A minibinder against a Streptomyces CSD domain-containing protein

The target, a CSD domain-containing protein from Streptomyces: MATGKVQQWDEAQGEGKIKEDQAGAQLEFSSQDLAQPTDRMTLRRGDKVQFRVDEPGHAADIEKA

The starting binder, 94 residues long: GYVRLGNLTLSERDVNTIRDLYKKFGLSKEFNDFIESLKKGPSKEELEEIARDFAIKGANAVQEAYKKGKISKKEYNDALDKLANFHIAVKSSQ

The site combines a loop carrying target E11 with a helical stretch from target P37 to T42. The binder meets it with helices 3 and 4. From helix 4, binder D81 and K91 form salt bridges with target R40 and E11, respectively. Between them, binder A84 rests on target R40, binder I88 lies against target E11, and binder H87 hydrogen-bonds to that glutamate while touching target M41. Binder Q63, Y76 and L80 gather around target P37, and binder R52 reaches target T42. All structures and binding effects here are computed estimates that await experimental testing. Every replacement is made in the binder, and each variant is built on and compared with the running best, initially the starting design.

1. D81W is predicted to diminish binding. The aspartate pairs with target R40, whereas tryptophan is bulky and uncharged. The variant cannot be placed reliably on the target, so loss of the salt bridge is only a plausible cause.

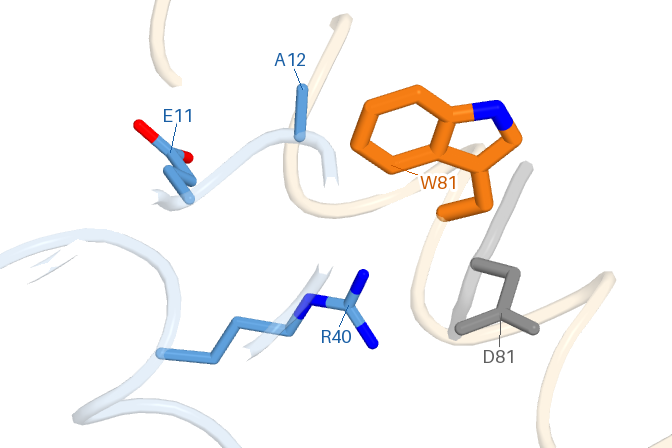
D81W near target E11, A12 and R40, with the old side chain gray, the new one orange and the target residues blue. These views use one predicted model apiece and draw its polar contacts as dashes; a bond that most other predictions lack is treated as absent in the text.

2. K91H scores below the running best. Lysine carries a positive charge out to target E11, while histidine is shorter and mostly neutral. It probably cannot sustain that pairing, although the modelled complex is too uncertain to show this.

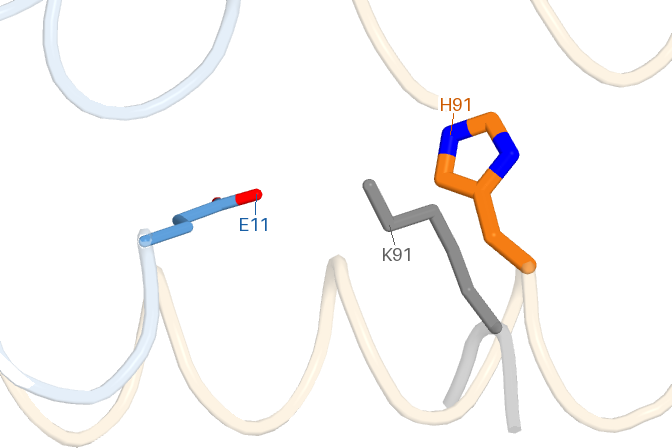
K91H beside target E11.

3. With A59N/H87N, computed binding goes down. Binder A59, on helix 3, only grazes target T38 and M41, and the ring of binder H87 engages target E11 and M41. The asparagines add polarity at one position and remove the ring at the other, but their contacts are unresolved and their effects cannot be separated.

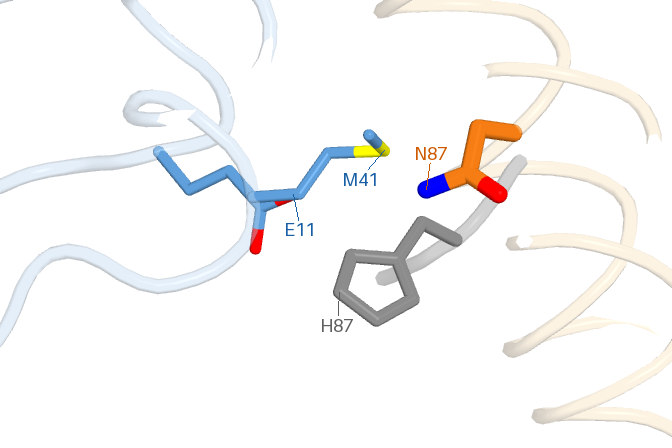
H87N with target E11 and M41.

4. R52Y lowers computed binding. The arginine, on helix 3, lies along target T42. A rigid aromatic ring may fit there less readily than a flexible chain, but no dependable structure supports an explanation.

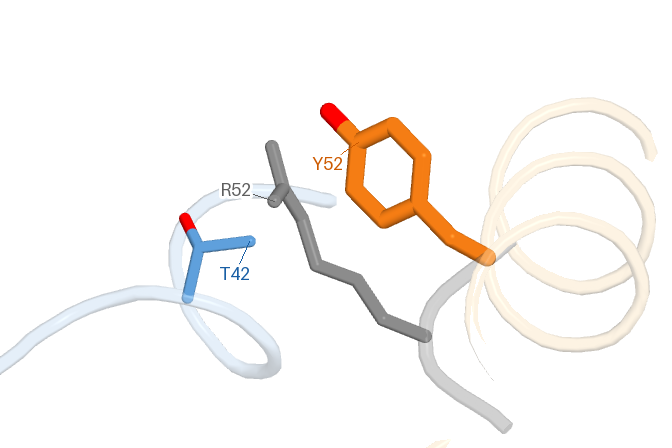
R52Y next to target T42.

5. H87L/I88K is predicted to diminish binding. Both original residues touch target E11. Leucine cannot make histidine's hydrogen bond, and any attraction between the new lysine and the glutamate appears insufficient to compensate. With the binder's placement uncertain, either replacement could be responsible.

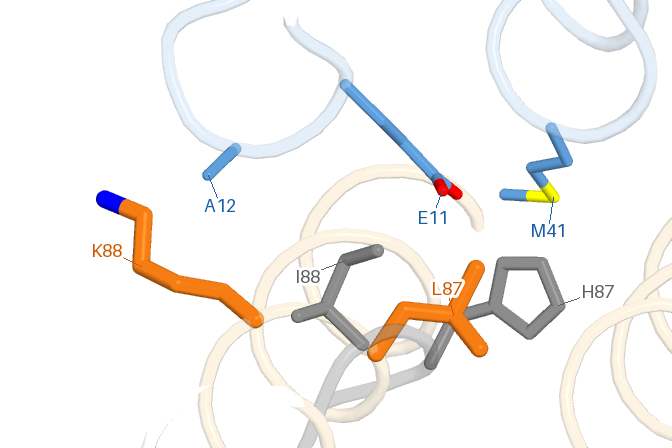
H87L/I88K facing target E11, A12 and M41.

6. A55R/I88Q scores below the running best. A long, charged side chain replaces the helix 3 alanine that brushes target M41, and a polar one replaces the isoleucine against target E11. Crowding or lost nonpolar contact could account for the result, though the new arrangement is not reliably predicted.

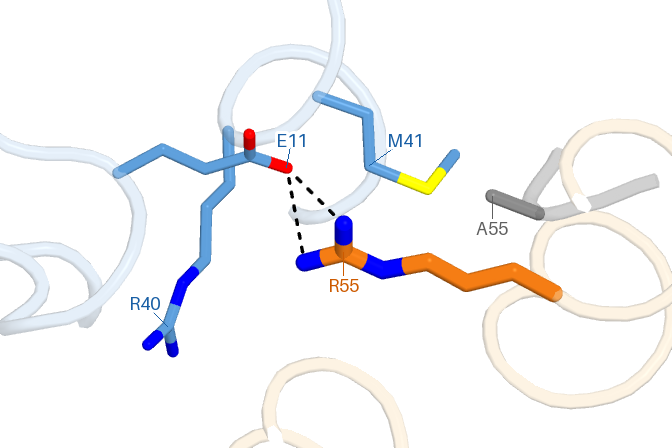
A55R near target E11, R40 and M41.

7. A84S leaves computed binding about the same. Serine trades alanine's contact with target R40 for a hydrogen bond to target E11 and contact with target M41. Binder I56 settles against target T42, but binder Q63 and L80 leave target P37, and binder R52 approaches the like charges of target R44 and K64. Gains and losses seem to cancel, and the starting design remains the running best.

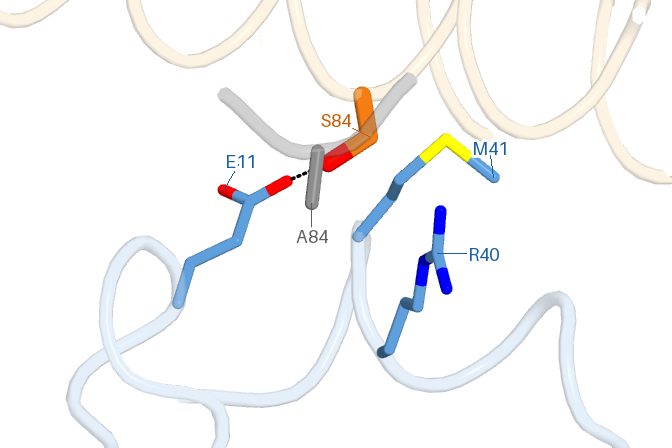
A84S among target E11, R40 and M41.

8. I88V is predicted to boost binding greatly. Valine, one carbon smaller, keeps the contact with target E11 and adds target A12. Binder A84 now also meets target E11, while binder N85 rests on target A12 and hydrogen-bonds to its backbone. The smaller branched side chain probably lets helix 4 sit more snugly against the loop. I88V is carried forward.

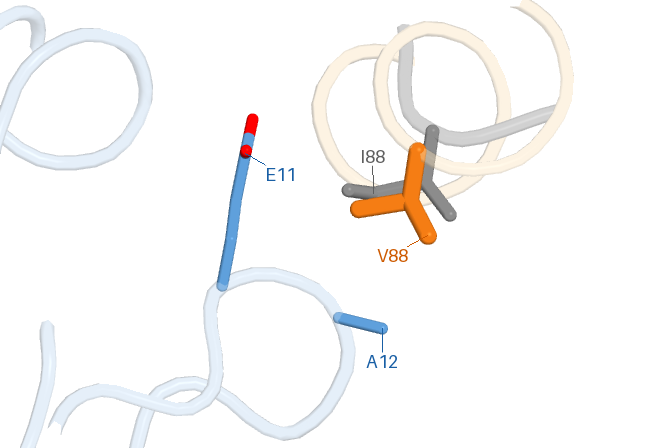
I88V against target E11 and A12.

9. Computed binding goes down sharply with I56V/V88I. Binder position 56 exchanges a faint contact with target T42 for packing against target T38. The restored isoleucine at 88 still touches target E11 and A12, but binder N85 loses its hold on the latter. Because this reverses variant 8, V88I is the likelier cause, though I56V may contribute.

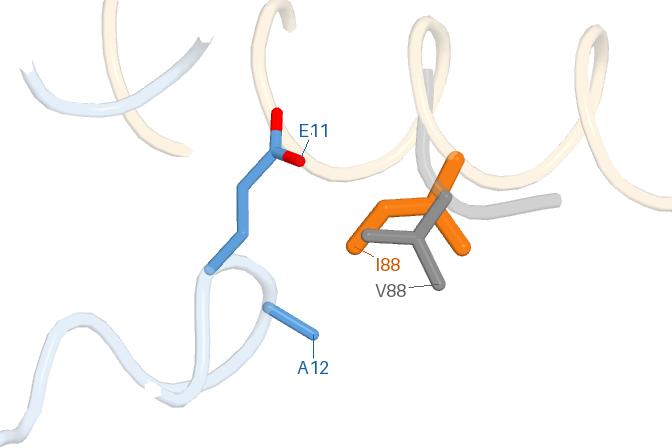
V88I against target E11 and A12.

10. D81K scores far below the running best. The salt bridge to target R40 disappears, and lysine merely skims target A12, Q13 and R40. Binder N85 also parts from target A12. A positive charge is presumably a poor neighbor for the arginine.

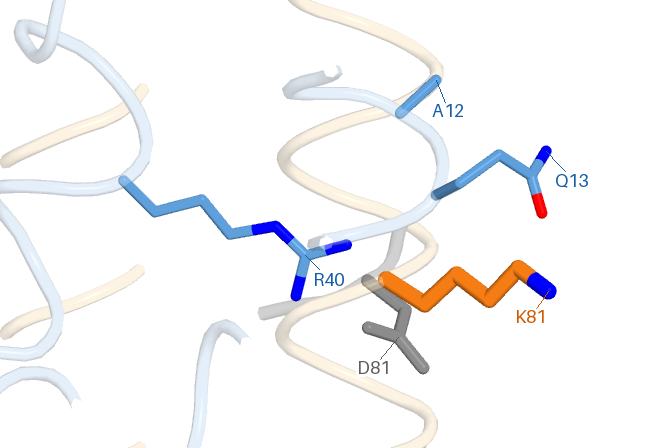
D81K near target A12, Q13 and R40.

11. D81A is predicted to diminish binding strongly. Alanine hardly reaches target R40, and binder N85 again loses target A12. Since alanine introduces neither bulk nor repulsion, the result suggests that the aspartate's salt bridge is valuable in itself.

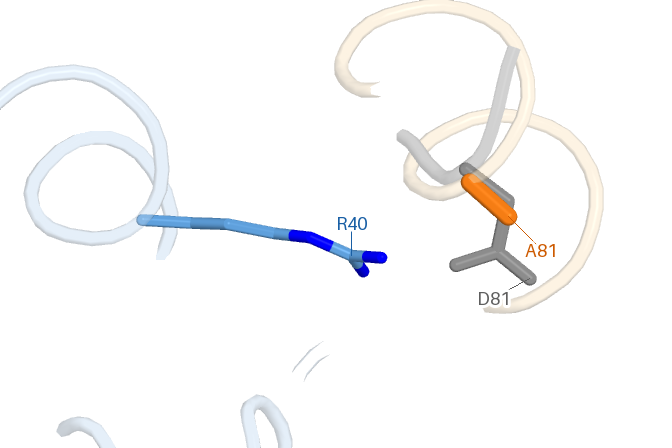
D81A opposite target R40.

12. With A59V, computed binding goes up markedly. Where alanine only grazes target T38 and M41, valine fits against both and against target P37. Its added methyl groups appear to fill spare room beside a largely nonpolar patch. A59V joins I88V in the running best.

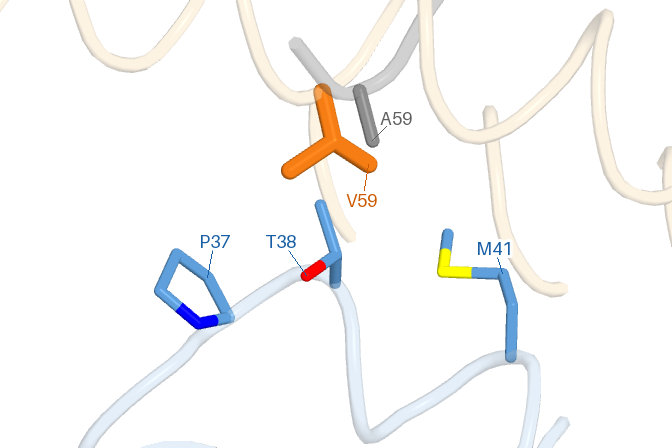
A59V facing target P37, T38 and M41.

13. A84N scores far below the running best. Alanine lies against both target E11 and R40, where there may be too little room for an amide. This is an inference from the old contacts, since the variant yields no trustworthy arrangement.

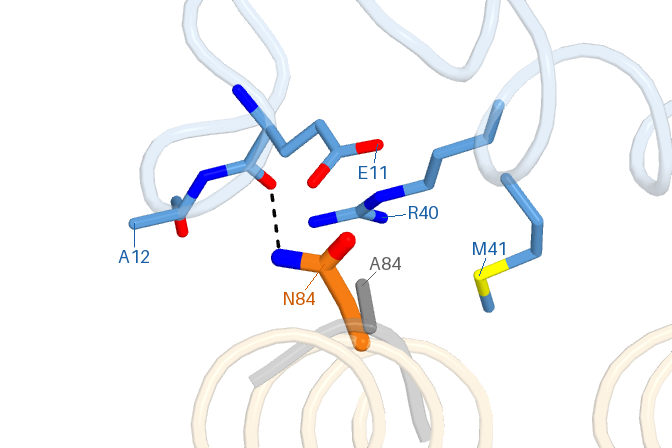
A84N among target E11, A12, R40 and M41.

14. R52L/N85K is predicted to boost binding. Leucine preserves the contact with target T42 without arginine's charge. Lysine stays against target A12 but gives up asparagine's hydrogen bond to the backbone, so that bond seems dispensable. The contacts do not explain the gain or show which replacement supplies it. Both are carried forward.

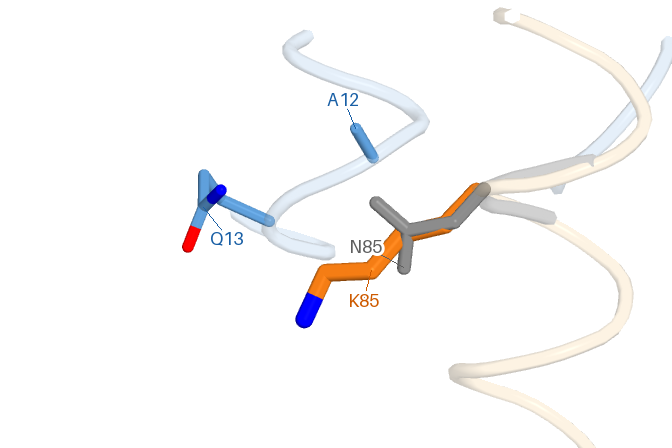
N85K beside target A12 and Q13.

15. Computed binding goes down steeply with A84Y. Tyrosine hydrogen-bonds to the backbone of target P37 and lies against target R40 and M41, but alanine's contact with target E11 is gone. So are the salt bridge from binder D81 and the contacts of binder N77 with target Q32 and binder K85 with target A12. The large ring apparently makes its own contacts at its neighbors' expense.

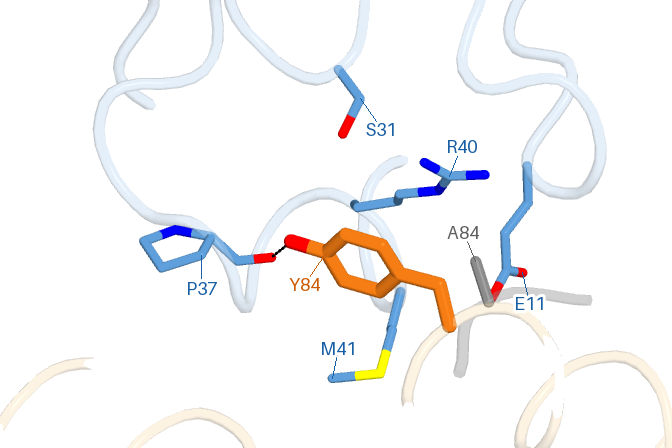
A84Y with target E11, S31, P37, R40 and M41.

16. V59E/Y76R is predicted to diminish binding greatly. Glutamate retains contact with target P37, T38 and M41 and adds a hydrogen bond to the threonine's backbone, yet burying an acid here is probably costly. Arginine loses tyrosine's light touch on target P37 and finds no lasting partner. Binder N77 and A84 also separate from target Q32 and E11, respectively. Neither replacement can be blamed alone.

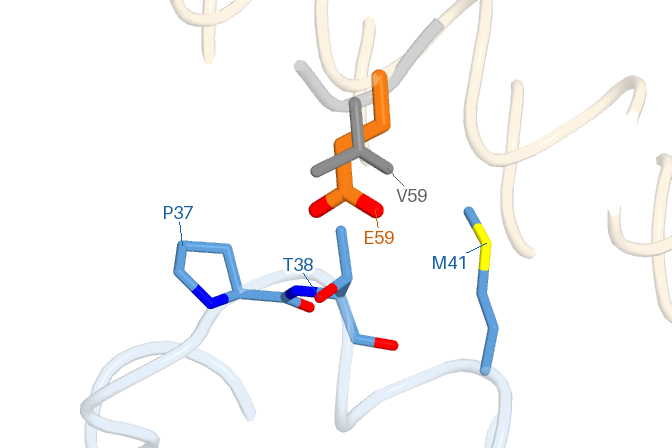
V59E facing target P37, T38 and M41.

17. L52T scores about level with the running best. Threonine makes only marginal contact with target T42, and binder N77 loses target Q32, suggesting that neither contact contributes much. Leucine is retained.

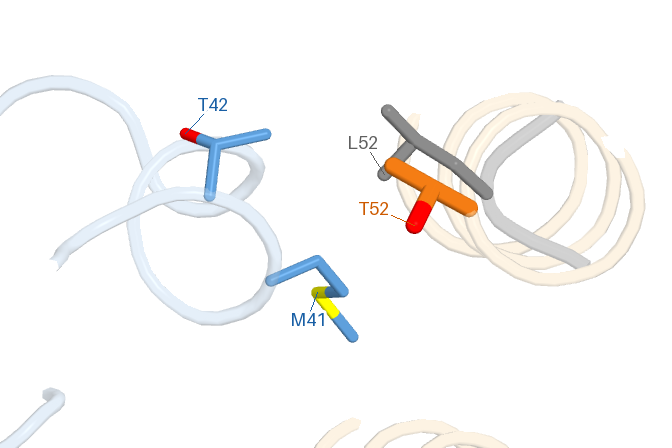
L52T near target M41 and T42.

18. With H87Y, computed binding goes down sharply. Tyrosine still covers target E11 and M41 but lacks histidine's hydrogen bond to the glutamate, which also slips away from binder A84. Aromatic packing alone appears unable to replace a compact ring with a well-placed donor.

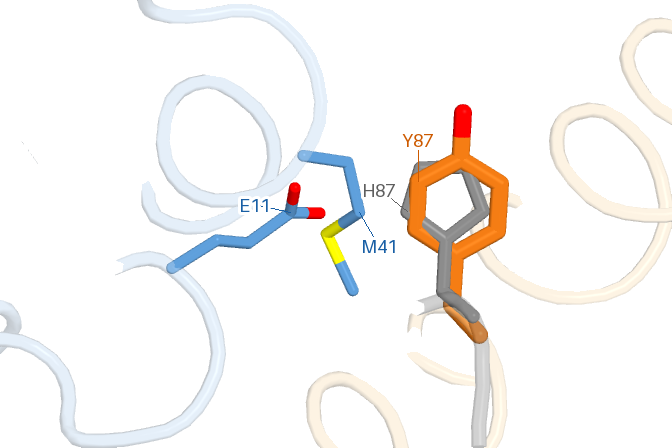
H87Y with target E11 and M41.

19. V59M/D81Y scores far below the running best. Methionine meets target P37, T38 and M41 as valine does, while tyrosine abandons the salt bridge with target R40 and leans on target A12. Binder N77 and K85 lose target Q32 and A12, respectively. Variant 11 suggests that removing the aspartate could suffice, leaving methionine's effect unknown.

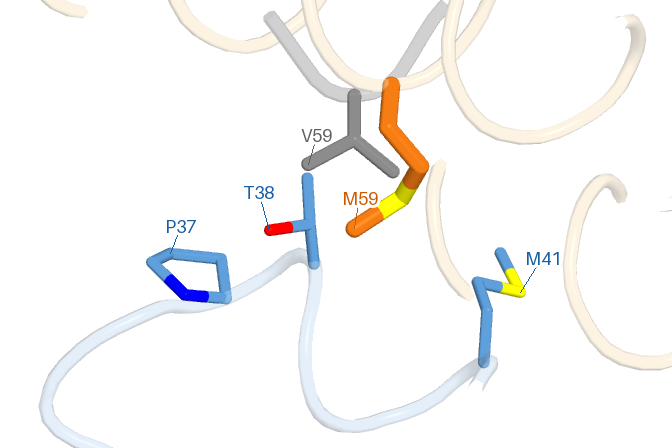
V59M facing target P37, T38 and M41.

The overall best is variant 14, which carries R52L/A59V/N85K/I88V. Its computed binding is far above that of the start, and its interface is predicted with confidence.

Its sequence: GYVRLGNLTLSERDVNTIRDLYKKFGLSKEFNDFIESLKKGPSKEELEEIALDFAIKGVNAVQEAYKKGKISKKEYNDALDKLAKFHVAVKSSQ

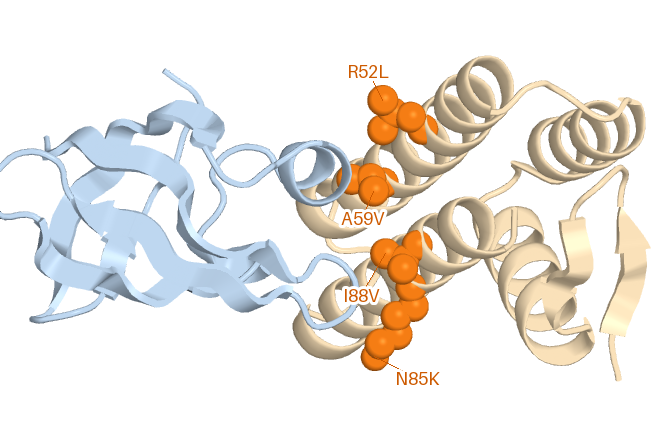
The whole final complex, with the target pale blue, the binder pale orange and the side chains that differ from the start as orange spheres.

The predictions favor a binder whose helix 4 answers the target's charges: an aspartate at 81 for target R40, and a histidine at 87 and a lysine at 91 for target E11. Around these, side-chain size matters. Binder position 84 is best kept small, with alanine or possibly serine, and 88 favors valine over isoleucine against target E11 and A12. On helix 3, position 59 favors valine over alanine to cover target P37, T38 and M41, flanked by binder A55, I56 and Q63. Binder position 52 accepts leucine or threonine, and lysine at 85 is supported only as part of a paired replacement. The predictions argue against removing either salt bridge, sacrificing the hydrogen bond from binder H87 or crowding position 84, and less certainly against placing a polar or charged group at 59.